# Shaping a minibinder against a DUF3168 domain-containing protein

An arginine projecting from a helix marked the binding site on the target, a DUF3168 domain-containing protein. Beside it lay a patch of nonpolar side chains and a neighbouring loop. The binder was an 86-residue miniprotein. All structures and shifts in binding described here were computed, not measured.

Target sequence: MTTPPSAFPDVEKLVVDVLKADPALAGVTVAAQAPAGFDGTQNAVLVNRRGGAWIGDLHVDKPLIEFEVYAPTKTAAHVLANAARRALLATLGKQLGAHVVSDAEEKDGPRWMPDYLYRGANRYLCVIQLSLNVF

Starting binder: SEETYKLLEELKNVDAVKDPDAMLTIAVKFFIPVGDDDDPDLEKLLDVVLKYEDKYLKGKLTKEEAIKFKEILIEGIEKQIEKENQ

This is the structural model for those sequences.
């Protein structure tokens, strides 16, 4: 019998904090939702949890982290997407907040997907699944 | 620009073998303000950066490759400075 945790971690906030601290992303907007006045032309990384499951018998949360990367050019968006990807993969074996990251797996590498909500703004999408110990 | 020149000077002082993260950080900072979807020199440089990053993340980057990448990145940034001065 396992006891579920009293609360699941706010993975979006924890990932945003880690990405904001990365020197390669200095000056880039990193957030869980688009900031006010966002029109897709800014350098930005938007972080969302796209599901994943808590595995109670192992006390592990396995969030699927999607991040959307925008920039004024496709080249800049591509390099930013790889920088965000690298920063998130680098959490393997370290802590995300109070949680040890026991696995990090790229589920969908950076993929060009223009955002028609923002007039076809330059957007790359990437999905990484983390395994977090949730004791 | 002044920022491109600063990045070049910073890069010259990076130990390519011991600090691949610093080289990748400089590359990101370089491409953000100077990105140009129609510049074939920048396209070629980006391909090199992506190959270097992939080898680094997979633990397959040799010392010789790291040194070579630093040389290529320096040359690419110097070429961009020349374009900015025209």
């Amino acid at each position: 019998m396992t006891t579920p945790p009293s609360a699941f971690p706010d993975v979006e906030k924890l990932v945003v904090d880690v990405l904001k601290a990365d020197p390669a992303l200095a000056g880039v907007t990193v957030a869980a939702q688009a900031p006010a006045g966002f029109d897709g032309t800014q350098n930005a990384v938007l972080v969302n949890r796209r599901g994943g499951a808590w595995i109670g018998d192992l006390h592990v949360d396995k969030p699927l982290i999607e991040f959307e990367v925008y920039a004024p050019t496709k080249t800049a968006a591509h390099v930013l997407a790889n920088a965000a990807r690298r920063a998130l993969l680098a959490t393997l074996g370290k802590q995300l907040g109070a949680h040890v990251v026991s696995d990090a797996e790229e589920k969908d590498g950076p993929r060009w997907m223009p955002d028609y909500l923002y007039r076809g703004a330059n957007r790359y999408l990437c999905v990484i699944q983390l395994s977090l110990n949730v004791f | 620009s002044e920022e491109t020149y600063k990045l070049l000077e910073e890069l010259k002082n990076v130990d390519a073998v011991k600090d691949p993260d610093a080289m990748l950080t400089i590359a990101v900072k370089f491409f953000i303000p100077v990105g140009d979807d129609d510049d074939p020199d920048l396209e070629k440089l980006l391909d090199v950066v992506l190959k270097y990053e992939d080898k680094y993340l997979k633990g397959k980057l040799t010392k010789e490759e790291a040194i070579k990448f630093k040389e290529i990145l320096i040359e690419g940034i110097e070429k961009q400075i020349e374009k900015e001065n025209q």

At the outset, the arginine, target R86, formed a salt bridge with binder E53 and lay against binder L24 and L57. From the binder's second helix, T25 met target P23 and A24, while V28, F31 and I32 covered the patch around target V79, L80 and A83. Binder D37, in a loop, hydrogen-bonded to target K74 and T75. Each step altered the best design so far, called the template.

1. With V28T, K29Q and I32L, all in the second helix, the predicted grip on the target tightened. Binder K29 had only grazed target P23, whereas Q29 hydrogen-bonded to the backbone of target A24 and A26. Binder T28 kept the valine's contacts, L32 sat more loosely against target L80, and the backbone of binder G35 gained a hydrogen bond to target T73. The glutamine's amide plausibly helped, although its effect was not isolated. This variant became the template.

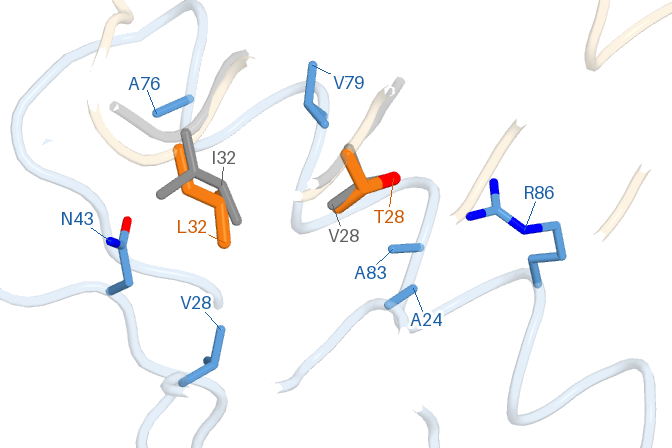
V28T and I32L near target A24, V79, L80 and A83, with old side chains gray, new ones orange and target residues blue. These views use one predicted model apiece and draw its polar contacts as dashes; the description keeps to bonds found in a majority of the models.

2. On changing Q29L and E53I, the modelled interaction suffered badly. Leucine rested on target A24 but could not supply the glutamine's hydrogen bonds. Isoleucine, in the third helix, gave up the salt bridge to target R86 and merely brushed N82 and R85. A new bridge from binder D21 to the arginine apparently could not offset these polar losses, and the template stood.

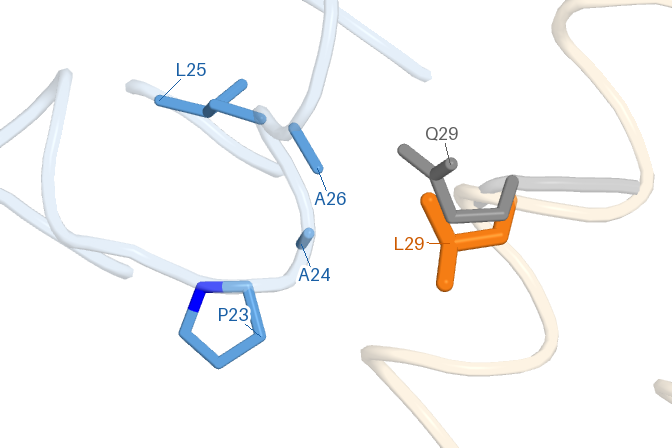
Q29L beside target P23, A24, L25 and A26.

3. Next to the template, the variant with L32T, L46N and E53W was predicted to bind far worse. It could not be placed reliably on the target. The changes made polar the positions facing target L80 and T75 and removed the acid paired with target R86, and any of them could have been responsible.

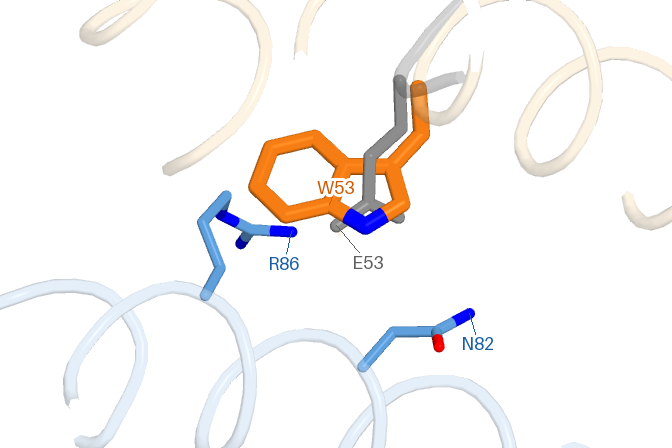
E53W laid onto the template's pose, with target N82 and R86.

4. If L50V and E53D were made, the prediction ran, binding would improve. Both shortened a third-helix side chain while preserving its character: valine still met target H78, and aspartate kept the salt bridge to target R86 while leaving N82. Binder L32, L46 and Y56 settled against target L80, H78 and R86, respectively, though the G35 hydrogen bond disappeared. The shorter side chains may have allowed closer seating, and both were carried forward.

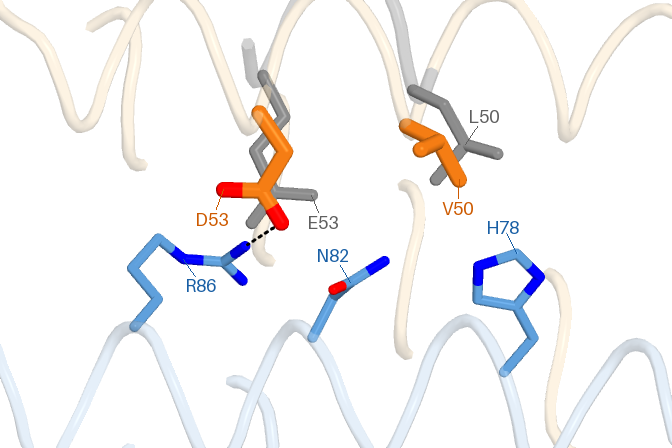
E53D and L50V with target H78, N82 and R86.

5. D37Q loosened the computed grip. The aspartate had lain against target T73 and K74, hydrogen-bonding to the backbone of K74 and T75 and to the T75 side chain. Glutamine made no lasting contact. A target helix begins here, and the exposed backbone NH groups of a first turn probably suited a short, negative side chain better than a longer, neutral one.

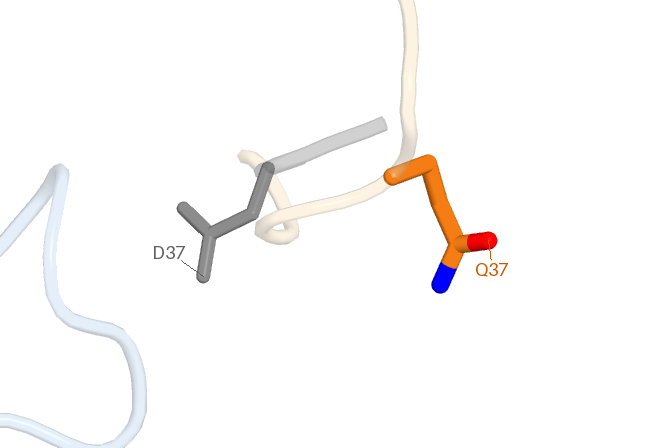
D37Q, with the template laid onto the variant's pose.

6. With L24E, D37I and V50T, the predicted interaction suffered severely, and no dependable binding arrangement emerged. Isoleucine could not reproduce the aspartate's hydrogen bonds, while the nonpolar side chains lying against target R86 and H78 became charged and polar, respectively. Step 5 made the loss of binder D37 a likely contributor, without clearing the other changes.

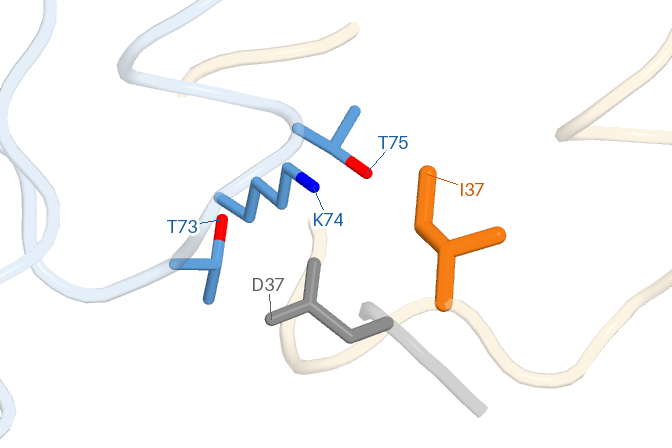
D37I with target T73, K74 and T75.

7. Compared with the template, the G35P variant was expected to bind worse. Glycine in this binder loop had skimmed target T73 and T75, and proline skimmed only T73. Binder T28 shifted from target A83 to V79, and binder L46 left target H78. Proline restricts the backbone and may have disturbed the loop that presented D37.

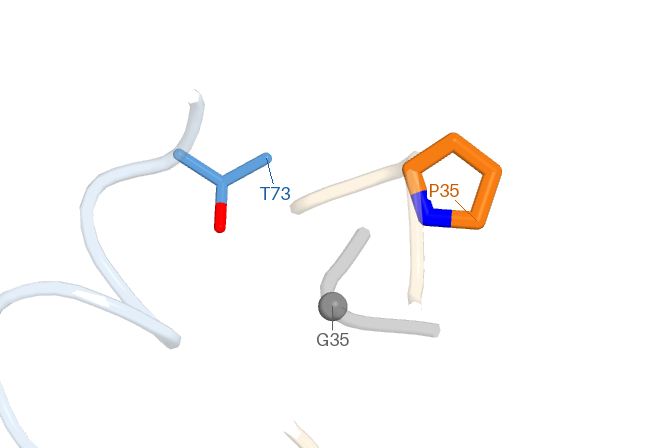
G35P near target T73, with the template laid onto the variant's pose.

8. Had L32Y been made, binding would, by prediction, have been greatly compromised. The leucine had nestled against target L80, whereas the tyrosine variant found no convincing placement. The space between the target's helix and loops was perhaps too small for an aromatic ring tipped with a hydroxyl.

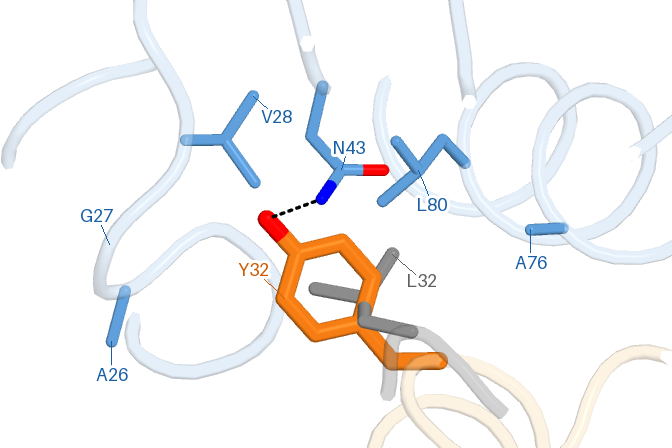
L32Y among target A26, V28, N43, A76 and L80.

9. L32K loosened the modelled grip sharply, again leaving the binder's position uncertain. Lysine would have brought a charge to the nonpolar contact with target L80, probably at a high cost in lost hydration. The template kept its leucine.

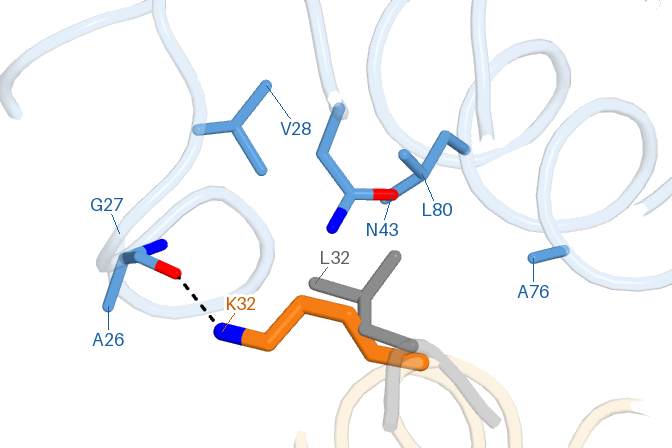
L32K among target A26, V28, N43, A76 and L80.

10. With D53Q, the computed interaction suffered. Glutamine hydrogen-bonded to target R86 and the backbone of N82, but the salt bridge was gone, and binder V50 and Y56 parted from target H78 and R86. Neutral hydrogen bonds seemed a poor exchange for the charge pair and the packing around it.

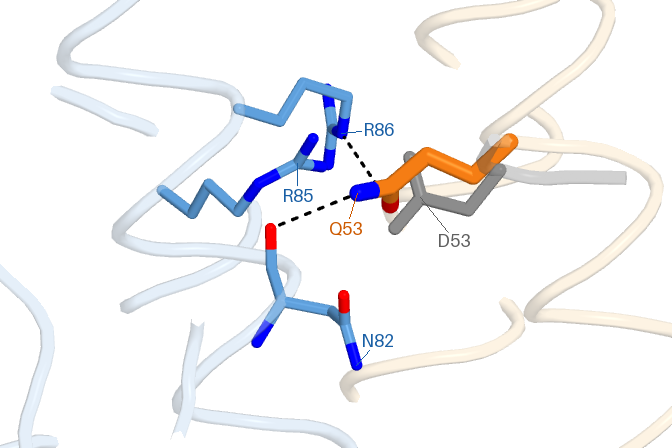
D53Q with target N82, R85 and R86.

11. Beside the template, the variant with F31Y and D37T was predicted to bind much worse. Tyrosine covered target T75 and V79 as phenylalanine had, but threonine held none of the aspartate's contacts. Although binder D36 now leaned on target T73, the missing hydrogen bonds at the start of the target helix offered the likeliest explanation.

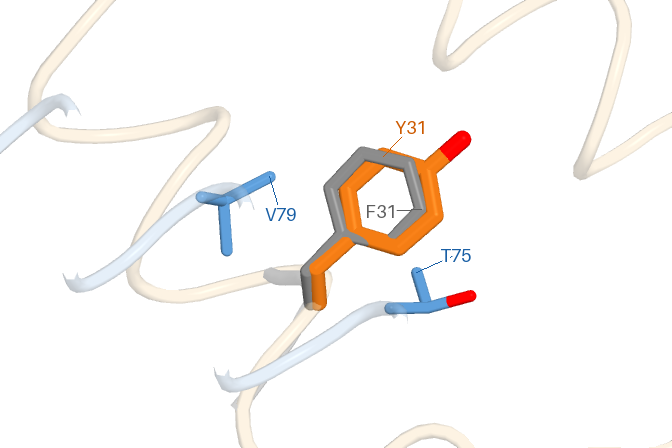
F31Y with target T75 and V79.

12. If T25W were introduced, binding was expected to be heavily compromised. The small threonine had fitted against target P23 and A24, and no trustworthy complex was obtained with tryptophan. This target loop presumably ran too close to the binder's second helix to admit so large a ring.

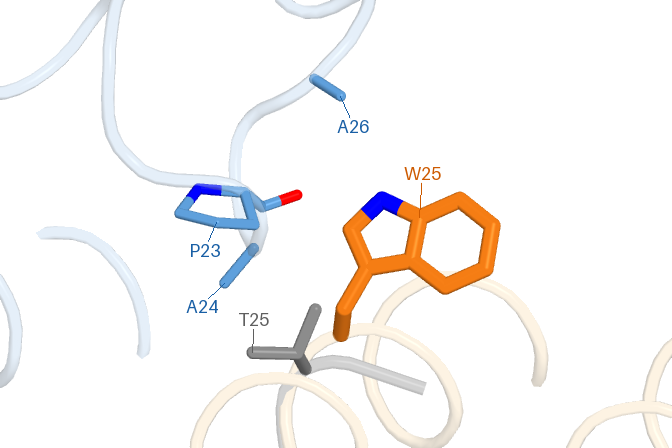
T25W beside target P23, A24 and A26.

13. L57V tightened the predicted grip. Valine, in the third helix, retained the leucine's contact with target R86 and also reached target L89. Binder D54 gained a salt bridge to target R85, although binder K58 brought a like charge near that same arginine. As in step 4, a shorter side chain may have let the helices fit more closely. This variant became the template.

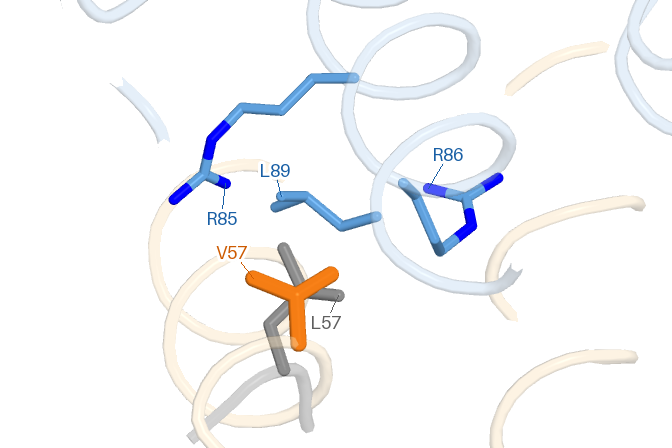
L57V with target R85, R86 and L89.

14. D38E left the modelled interaction essentially unaffected. Neither acid at this binder loop position engaged the target steadily, despite lying next to D37. A salt bridge appeared between binder D21 and target R86 without evident benefit, and the change was not kept.

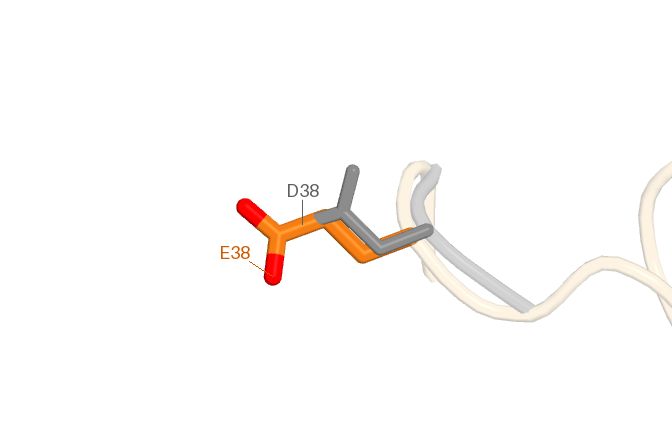
D38E in a loop of the binder.

15. Next to the template, the variant with K6Q, A16P and D38E was computed to bind about equally well. These positions, in the binder's first helix and loops, had no persistent contact with the target before or after, which probably explained the tolerance. The template stayed as it was.

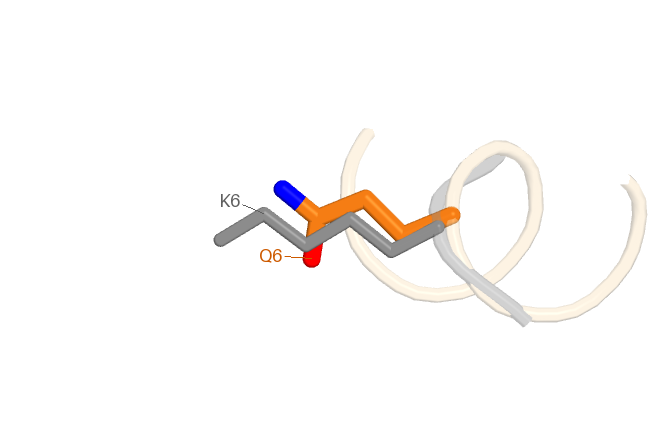
K6Q in the binder's first helix.

16. Had D36F, D47G and E65D been made, predicted binding would have been severely compromised. The contacts did not explain this. Binder D36 had only brushed target T73 and T75, F36 still brushed T73, and the other positions stayed off the interface. Glycine might have destabilized the third helix, or phenylalanine altered the loop.

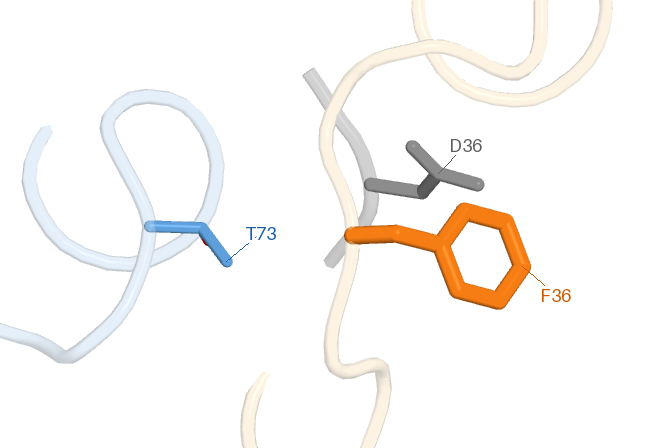
D36F near target T73.

17. With Q29E, F31Y and V50R, the computed grip loosened greatly, and the complex could not be modelled with confidence. Charged glutamate could not donate hydrogen bonds to the target loop as glutamine could. Arginine replaced the compact valine on target H78, adding bulk and positive charge near target R85 and R86, while tyrosine added a hydroxyl near target V79. Their separate effects remained unknown.

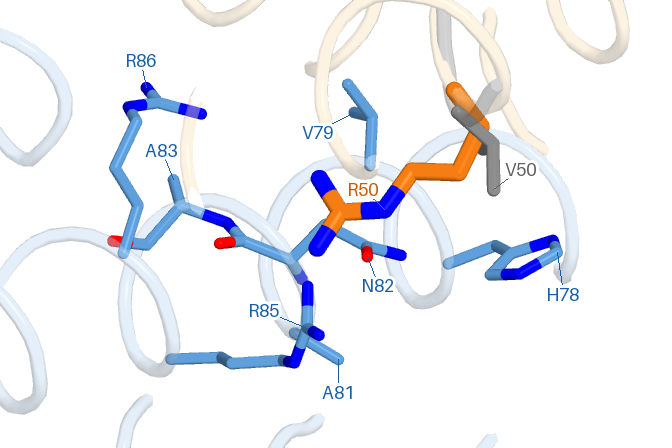
V50R laid onto the template's pose, with target H78, V79, N82, R85 and R86.

18. With Y56F, the predicted interaction was practically unaffected. Phenylalanine lay against target R86 as tyrosine had, suggesting that the ring made this contact and the hydroxyl was dispensable. The template retained tyrosine.

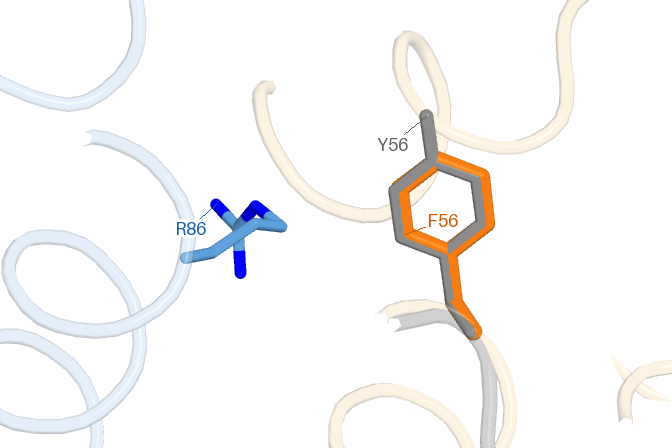
Y56F beside target R86.

The best design was that of step 13, which carried V28T, K29Q, I32L, L50V, E53D and L57V. It was predicted to bind far better than the starting binder, through a confidently modelled interface.

Final binder: SEETYKLLEELKNVDAVKDPDAMLTIATQFFLPVGDDDDPDLEKLLDVVVKYDDKYVKGKLTKEEAIKFKEILIEGIEKQIEKENQ

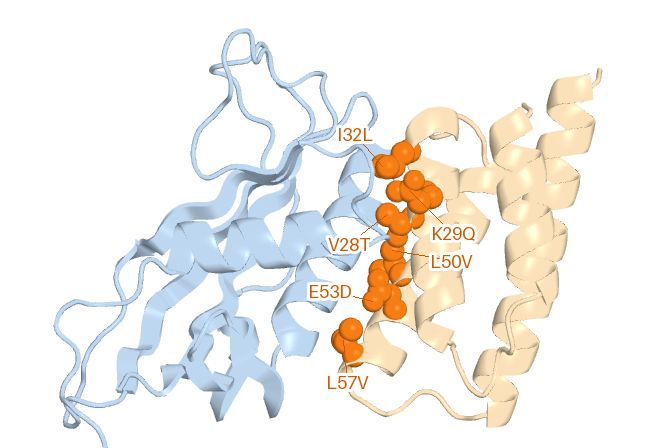
The final complex, with the target pale blue, the binder pale orange and side chains that differ from the start as orange spheres.

The predictions favored a binder with an aspartate toward each end of the target helix: D37 to accept hydrogen bonds at target K74 and T75, and D53 to pair with target R86. Binder L24, V57 and an aromatic ring at position 56 surrounded that arginine, and binder D54 paired with target R85. Between the ends, the favored binder laid nonpolar F31, L32, L46 and V50 along the helix. Small T25 and T28 faced the target loop, whose backbone Q29 hydrogen-bonded, although T28, Q29 and V50 arrived only alongside other changes.

The predictions disfavored neutral replacements for either aspartate, a large ring at binder position 25 or 32, a positive charge at 32 and proline at 35. Along the binder's third helix, they favored shorter side chains that kept the original charge or nonpolar character.